# Designing a minibinder against an EfeO-type cupredoxin-like domain

The target is an EfeO-type cupredoxin-like domain-containing protein from a Myxococcales bacterium.

Target sequence: MRCLIFIFCLACTSPTPSPKDSNDNVQVEMPMALIQSSLGDAPVLEPGRLRVRRGQRVELRLKHAGATMHHHLHVLPPVDVKSRDPLQVLGALKPGESKTTMFQAPSQPGRYPIHCTSKDYTPGPCGVLWVE

Starting binder: MSVREAVREGVNAQVDEVLEHIDDERLRRGRLTAIANHTAGYLRVYDPEAEDVERVAGEAFVEVLRDRAGGRLSDDDVLAARDIFLERLRRLLR

Co-folded model of the target and the binder:
Amino acid sequence: MRCLIFIFCLACTSPTPSPKDSNDNVQVEMPMALIQSSLGDAPVLEPGRLRVRRGQRVELRLKHAGATMHHHLHVLPPVDVKSRDPLQVLGALKPGESKTTMFQAPSQPGRYPIHCTSKDYTPGPCGVLWVE
Amino acid sequence: MSVREAVREGVNAQVDEVLEHIDDERLRRGRLTAIANHTAGYLRVYDPEAEDVERVAGEAFVEVLRDRAGGRLSDDDVLAARDIFLERLRRLLR
Repeated sequence: MRCLIFIFCLACTSPTPSPKDSNDNVQVEMPMALIQSSLGDAPVLEPGRLRVRRGQRVELRLKHAGATMHHHLHVLPPVDVKSRDPLQVLGALKPGESKTTMFQAPSQPGRYPIHCTSKDYTPGPCGVLWVE
Repeated sequence: MSVREAVREGVNAQVDEVLEHIDDERLRRGRLTAIANHTAGYLRVYDPEAEDVERVAGEAFVEVLRDRAGGRLSDDDVLAARDIFLERLRRLLR
């Protein structure tokens, strides 16, 4: 308990604000990452390396510039993580489609594979989400 | 994963189709390009340290393809396949 002994503080009985409350108002939120990438019939994102900061909100716009393939895209954990459950579904893209996905980047820095799957090719990494 | 391991994954994904379409240059080129796409995907994710990724990848490609082809490809065909693979890989890694 802090006791203010100053008699001159009759109008101010405890003027010291909590530092924690003051700091919340001065922090600047990280801007949303606005990222666009595309792929054709080959399961290769261009750009294929998508850089974001940990915990950053991401708006990712994907476009299918090809003619024939159907792609399903997922963000996976880094390859050294045991669980292979998708962290984020980015969606299915038919030729000519565009999809926008909004998600929060993982809180752990690392290289998160973006996997492409289809009935017509062997699934594999088609890009990477680099979380810094 | 090393550069060599990434190339092995890329070749393993497509080699049966390369061998199936040996006589069709368009299909063969398409499958060799697909190997490069797969390899680049793994290289982007793992970003292995290597002094000369292109050289190491080319050497690994020849070794793995010869092994998987089991004598069905001549040395000239393997080297031509390597050139197609490296042409695409180089563009993907820039």

All structures and mutation effects here are computer predictions, not measurements.

## D47E

Q: The binder's loop residue D47 forms a salt bridge with target R111. What does a longer acid do?

A: Predicted binding is unchanged, so the parent stays. E47 keeps the bridge, adds another to target R49 and touches W130, without evident benefit.

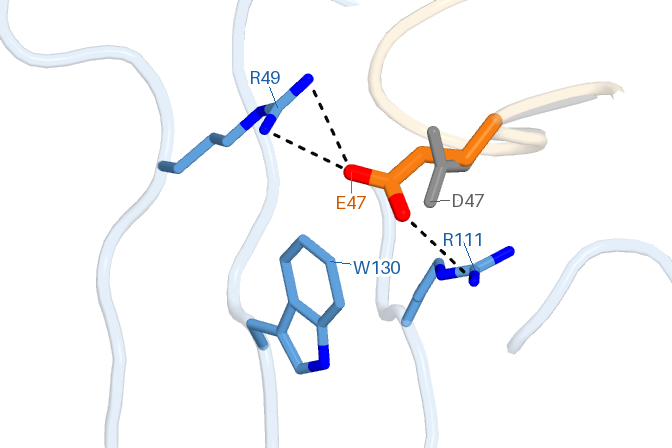
D47E with target R49, R111 and W130 (old side chain gray, new orange, target blue). These views use one predicted model apiece and draw its polar contacts as dashes; the text follows the consensus of the predictions, so the two can differ.

## G41I and R44F

Q: On binder helix 2, G41 grazes target P125, while R44 sits near the like-charged target R49. What if both become hydrophobic?

A: The pair is expected to enhance affinity and becomes the parent. The binder shifts, with I41 against target P125, C126 and G127, and F44 against R49, R111, V128 and W130. Binder R88 also gains a salt bridge to target E46. Added burial and relief of repulsion may both help.

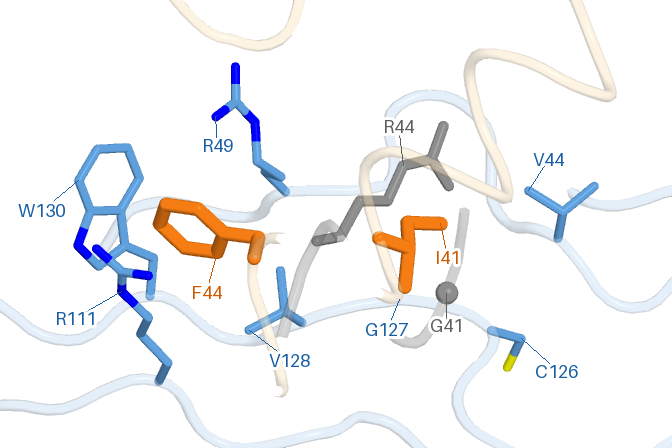
G41I and R44F with target V44, R49, R111, C126, G127, V128 and W130.

## Q14W and L92Y

Q: Binder Q14, on helix 1, brushes target A42 and V44. L92, on helix 4, makes a backbone hydrogen bond to target R49. Do aromatics suit these positions?

A: Predicted binding falls sharply, and the parent stays. The complex is too uncertain to show which mutation is responsible.

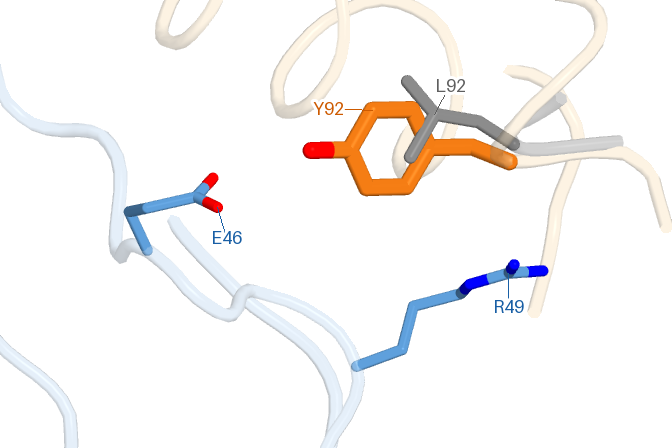
L92Y overlaid on the parent's pose, with target E46 and R49.

## D47W

Q: Binder D47 both rests against target R111 and pairs with its charge. How does tryptophan compare?

A: It is expected to reduce affinity and is dropped. W47 still touches R111, so the lost salt bridge is the likely cause.

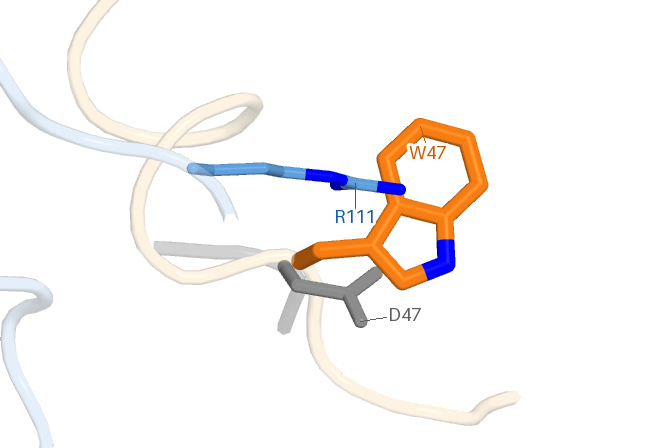
D47W with target R111.

## F44D and L92Y

Q: Binder F44 lies against target R49, R111, V128 and W130, and L92's backbone bonds to R49. What happens with aspartate at 44 and tyrosine at 92?

A: Predicted binding is reduced, so neither is kept. D44 forms a salt bridge with R49, but the binder shifts, Y92 finds no stable contact, and binder R88 loses target E46. The new charge pair may not make up for the missing ring, though L92Y could also be responsible.

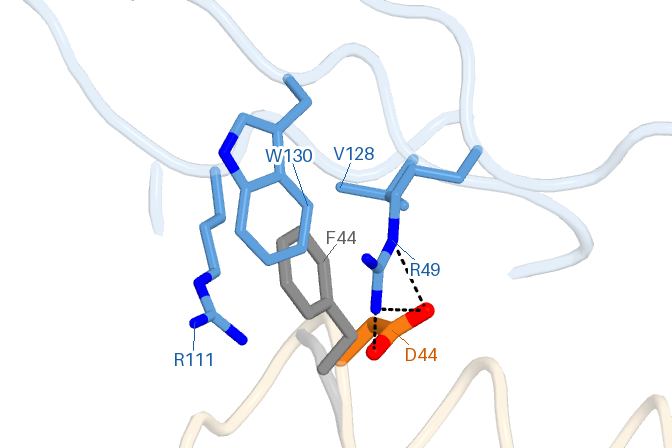
F44D with target R49, R111, V128 and W130.

## E17R and H38L

Q: Binder E17, on helix 1, has no lasting target contact. H38, on helix 2, touches target V44 and hydrogen-bonds to the P125 backbone. What do arginine and leucine bring?

A: Predicted binding improves, making this candidate the parent. L38 keeps the V44 contact without the hydrogen bond, R17 skims target M69, and binder Q14 meets target P43. Leucine may suit these nonpolar neighbours, but the two effects cannot be separated.

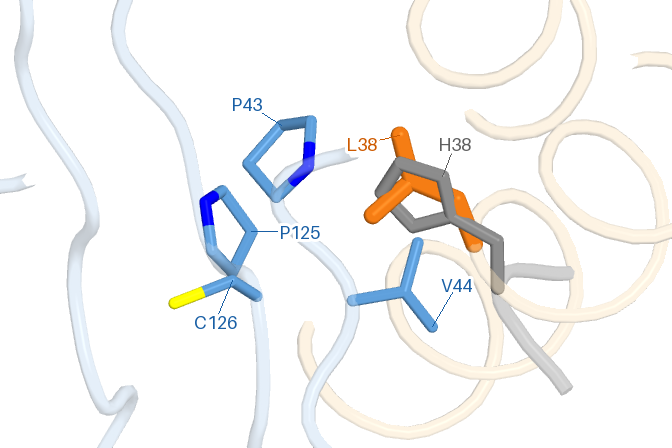
H38L with target P43, V44, P125 and C126.

## Y46H

Q: Binder Y46, at the end of helix 2, leans on target V79. What does a smaller ring do?

A: Y46H is expected to enhance affinity greatly and is carried forward. H46 still touches V79, while binder Q14 leaves target P43 and joins A13 in hydrogen bonding to T122. The smaller ring may let helix 1 settle against that loop, although the local contact does not explain the gain.

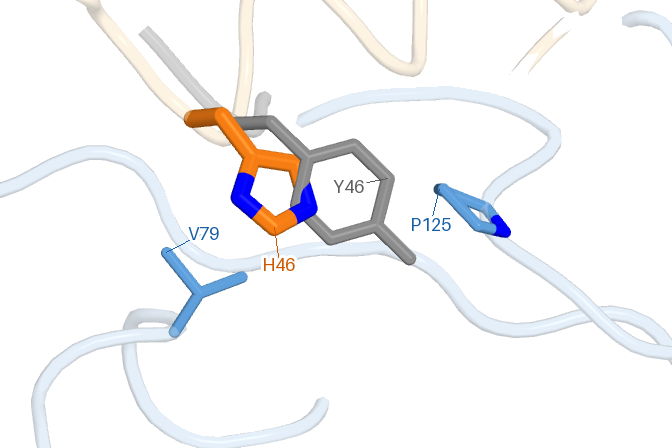
Y46H with target V79 and P125.

## L38Y and D47M

Q: Binder L38 now sits against target P43 and V44, and D47 still pairs with R111. How do tyrosine and methionine fare?

A: Predicted binding is much reduced, and both are discarded. Y38 lies against target G124 and P125 instead, and M47 hardly reaches R111. Binder Q14, R17 and A34 lose nonpolar contacts along the target's D120–T122 loop. Both the displaced ring and the missing charge could contribute.

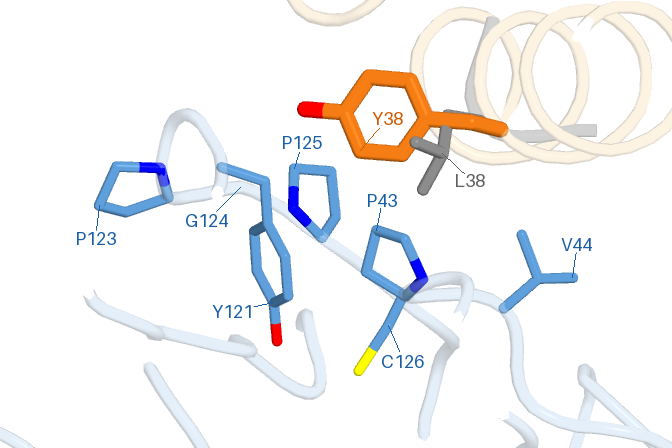
L38Y with target P43, V44, Y121, P123, G124, P125 and C126.

## Q14L

Q: Binder Q14 touches target T122 and hydrogen-bonds to its backbone. What if it becomes leucine?

A: A large loss of affinity is expected, so Q14 stays. The binder cannot be placed reliably, plausibly because leucine's side chain cannot supply that hydrogen bond.

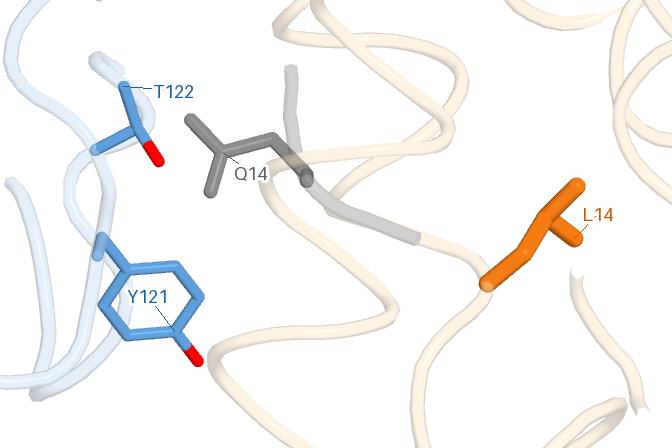
Q14L overlaid on the parent's pose, with target Y121 and T122.

## D47Y and R91Q

Q: Binder D47 forms a salt bridge with target R111, as does R91, on helix 4, with target E46. What follows from neutralizing both?

A: Predicted binding drops steeply, and the parent remains. Y47 and Q91 only brush target R111 and R49, respectively, and binder A13 and Q14 release target T122. Removing both charge pairs probably loosens the interface, though their shares are unknown.

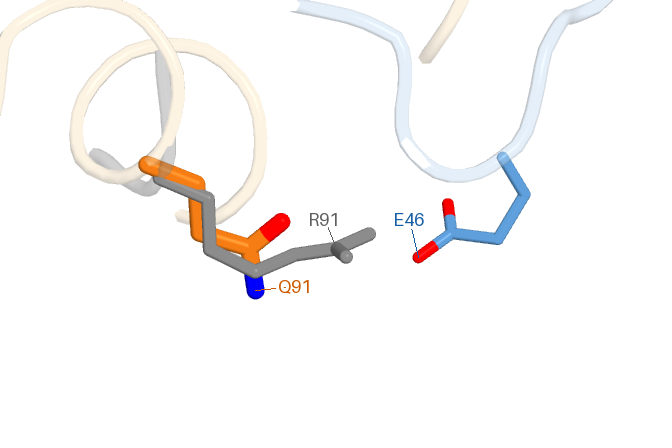
R91Q with target E46.

## I41L and V45A

Q: On binder helix 2, I41 covers target P125, C126 and G127, and V45 covers P113, P125 and V128. What comes of reshaping one and shrinking the other?

A: The pair is expected to reduce affinity severely and is set aside. No dependable binding arrangement emerges. This patch may need a close fit, but neither mutation is tested alone.

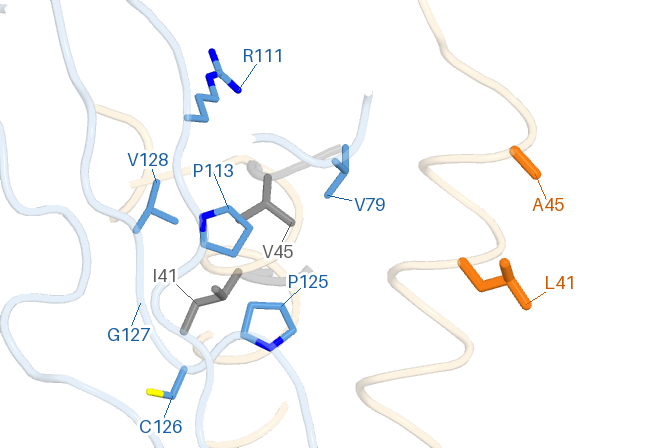
I41L and V45A overlaid on the parent's pose, with target V79, R111, P113, P125, C126, G127 and V128.

## R17E

Q: In the current parent, binder R17 lies along target D120 and Y121, hydrogen-bonding to the D120 backbone. What does restoring glutamate do?

A: Predicted binding is greatly reduced, so R17 stays. E17 bonds to target T122 instead, while binder A13 loses T122 and A34 loses Y121. An acid is probably a poor neighbour for D120.

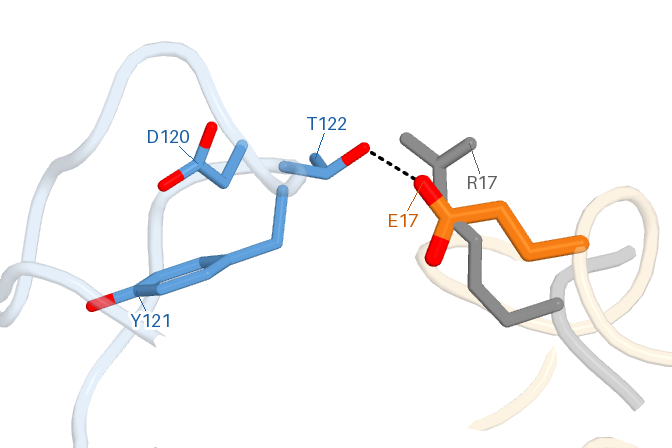
R17E with target D120, Y121 and T122.

## R31K

Q: Binder R31, on helix 2, forms a salt bridge with target D120 and both touches and hydrogen-bonds to Y121. How does lysine compare?

A: Expected affinity is about the same, and the parent is retained. K31 makes only glancing contact with either residue, so arginine's specific bonds seem dispensable, at least with the positive charge preserved.

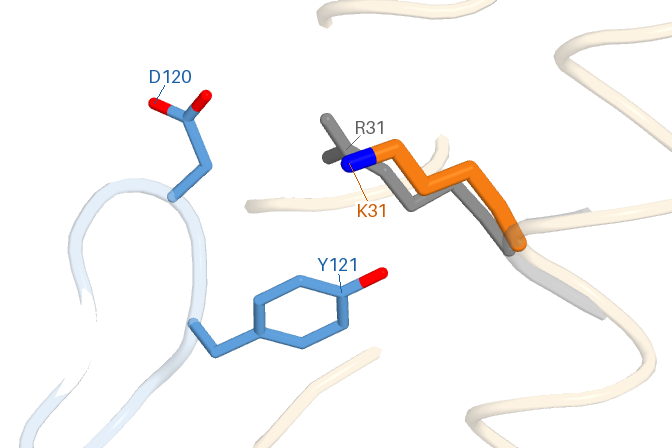
R31K with target D120 and Y121.

## D47Q

Q: Binder D47 pairs with target R111. What about a polar but neutral side chain?

A: D47Q is expected to reduce affinity sharply and is not kept. Its placement on the target is uncertain. Since glutamate was tolerated in an earlier parent and tryptophan cost predicted affinity, negative charge appears to be what matters.

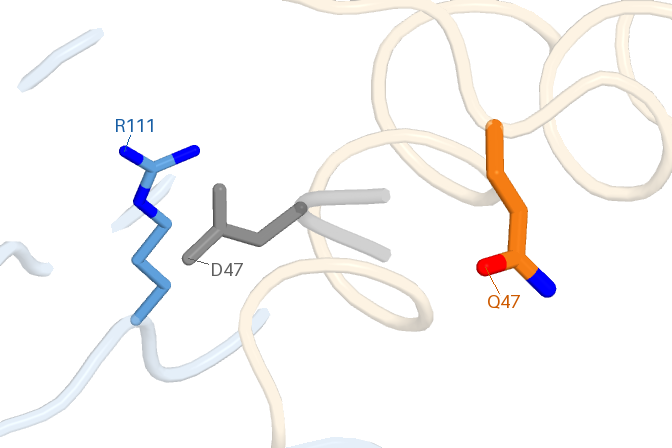
D47Q overlaid on the parent's pose, with target R111.

## I41H

Q: Binder I41 rests on the target strand at P125, C126 and G127. What does histidine do there?

A: Predicted binding suffers a large drop, so isoleucine remains. The model finds no convincing arrangement, perhaps because a flat, polar ring matches this surface poorly.

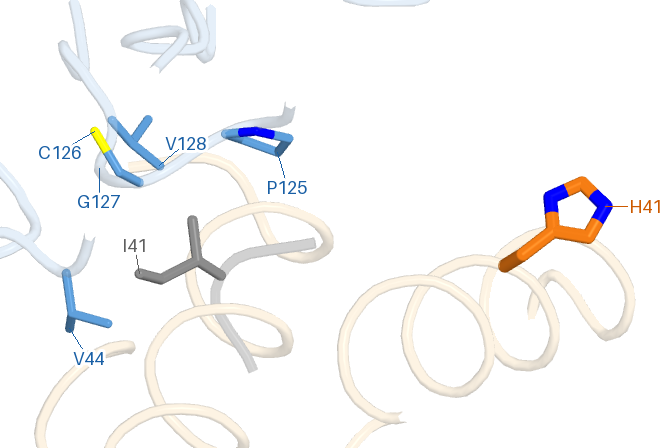
I41H overlaid on the parent's pose, with target V44, P125, C126, G127 and V128.

## L38P and Y42R

Q: On binder helix 2, L38 meets target P43 and V44, and Y42 meets P125. How do proline and arginine fare?

A: Together they are expected to reduce affinity greatly, and neither is adopted. The complex is poorly defined. Proline could distort the helix, and arginine puts a charge by a nonpolar contact, so either might be the cause.

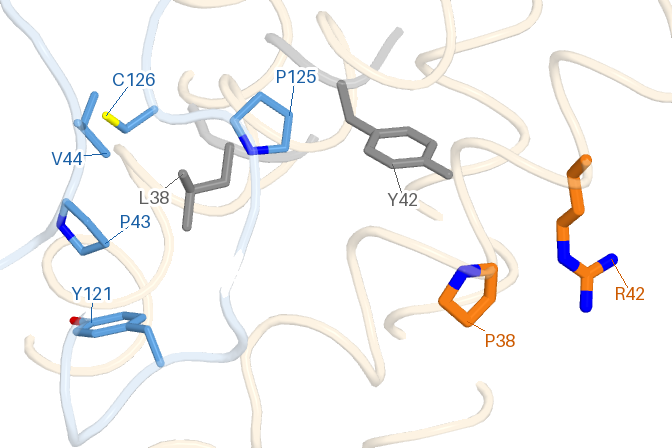
L38P and Y42R overlaid on the parent's pose, with target P43, V44, Y121, P125 and C126.

## L38F

Q: Binder L38 contacts target P43 and V44. What does phenylalanine do as a single mutation?

A: Predicted binding is far weaker, and the parent stands. Like Y38, F38 moves to target G124 and P125, and the same contacts with the D120–T122 loop disappear. A six-membered ring seems too bulky here.

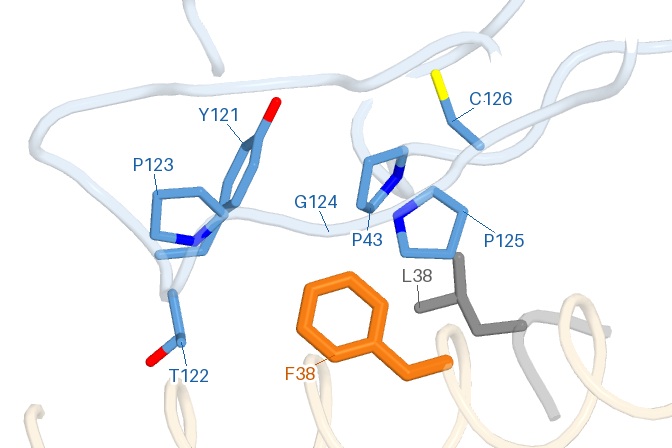
L38F with target P43, Y121, T122, P123, G124, P125 and C126.

## The final design

The best design is the Y46H candidate, which also carries E17R, H38L, G41I and R44F. Its interface is modelled with confidence, and its predicted binding is far better than the starting binder's.

Final binder: MSVREAVREGVNAQVDRVLEHIDDERLRRGRLTAIANLTAIYLFVHDPEAEDVERVAGEAFVEVLRDRAGGRLSDDDVLAARDIFLERLRRLLR

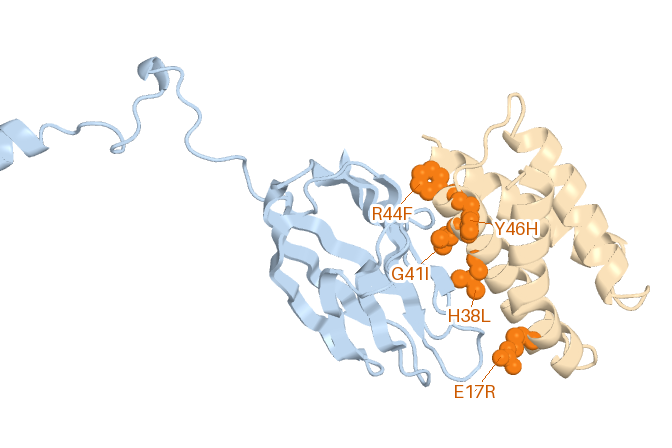
The final complex, with the target pale blue, the binder pale orange and mutated side chains as orange spheres.

## What this target wants

The predictions favor a hydrophobic face on binder helix 2. I41, Y42, F44 and V45 cover the target's strands around P125–V128 and W130, while L38 meets target P43 and V44. Histidine is strongly preferred to tyrosine at binder position 46, beside target V79.

Polar contacts flank this face. The target's D120–T122 loop favors glutamine at binder position 14, arginine at 17, and either arginine or lysine at 31. Target R111 favors an acid at binder position 47. Binder R88 and R91 pair with target E46, though neither is tested alone.

In the binder, the predictions argue against phenylalanine or tyrosine at 38, histidine at 41, leucine at 14, glutamate at 17 and a neutral residue at 47.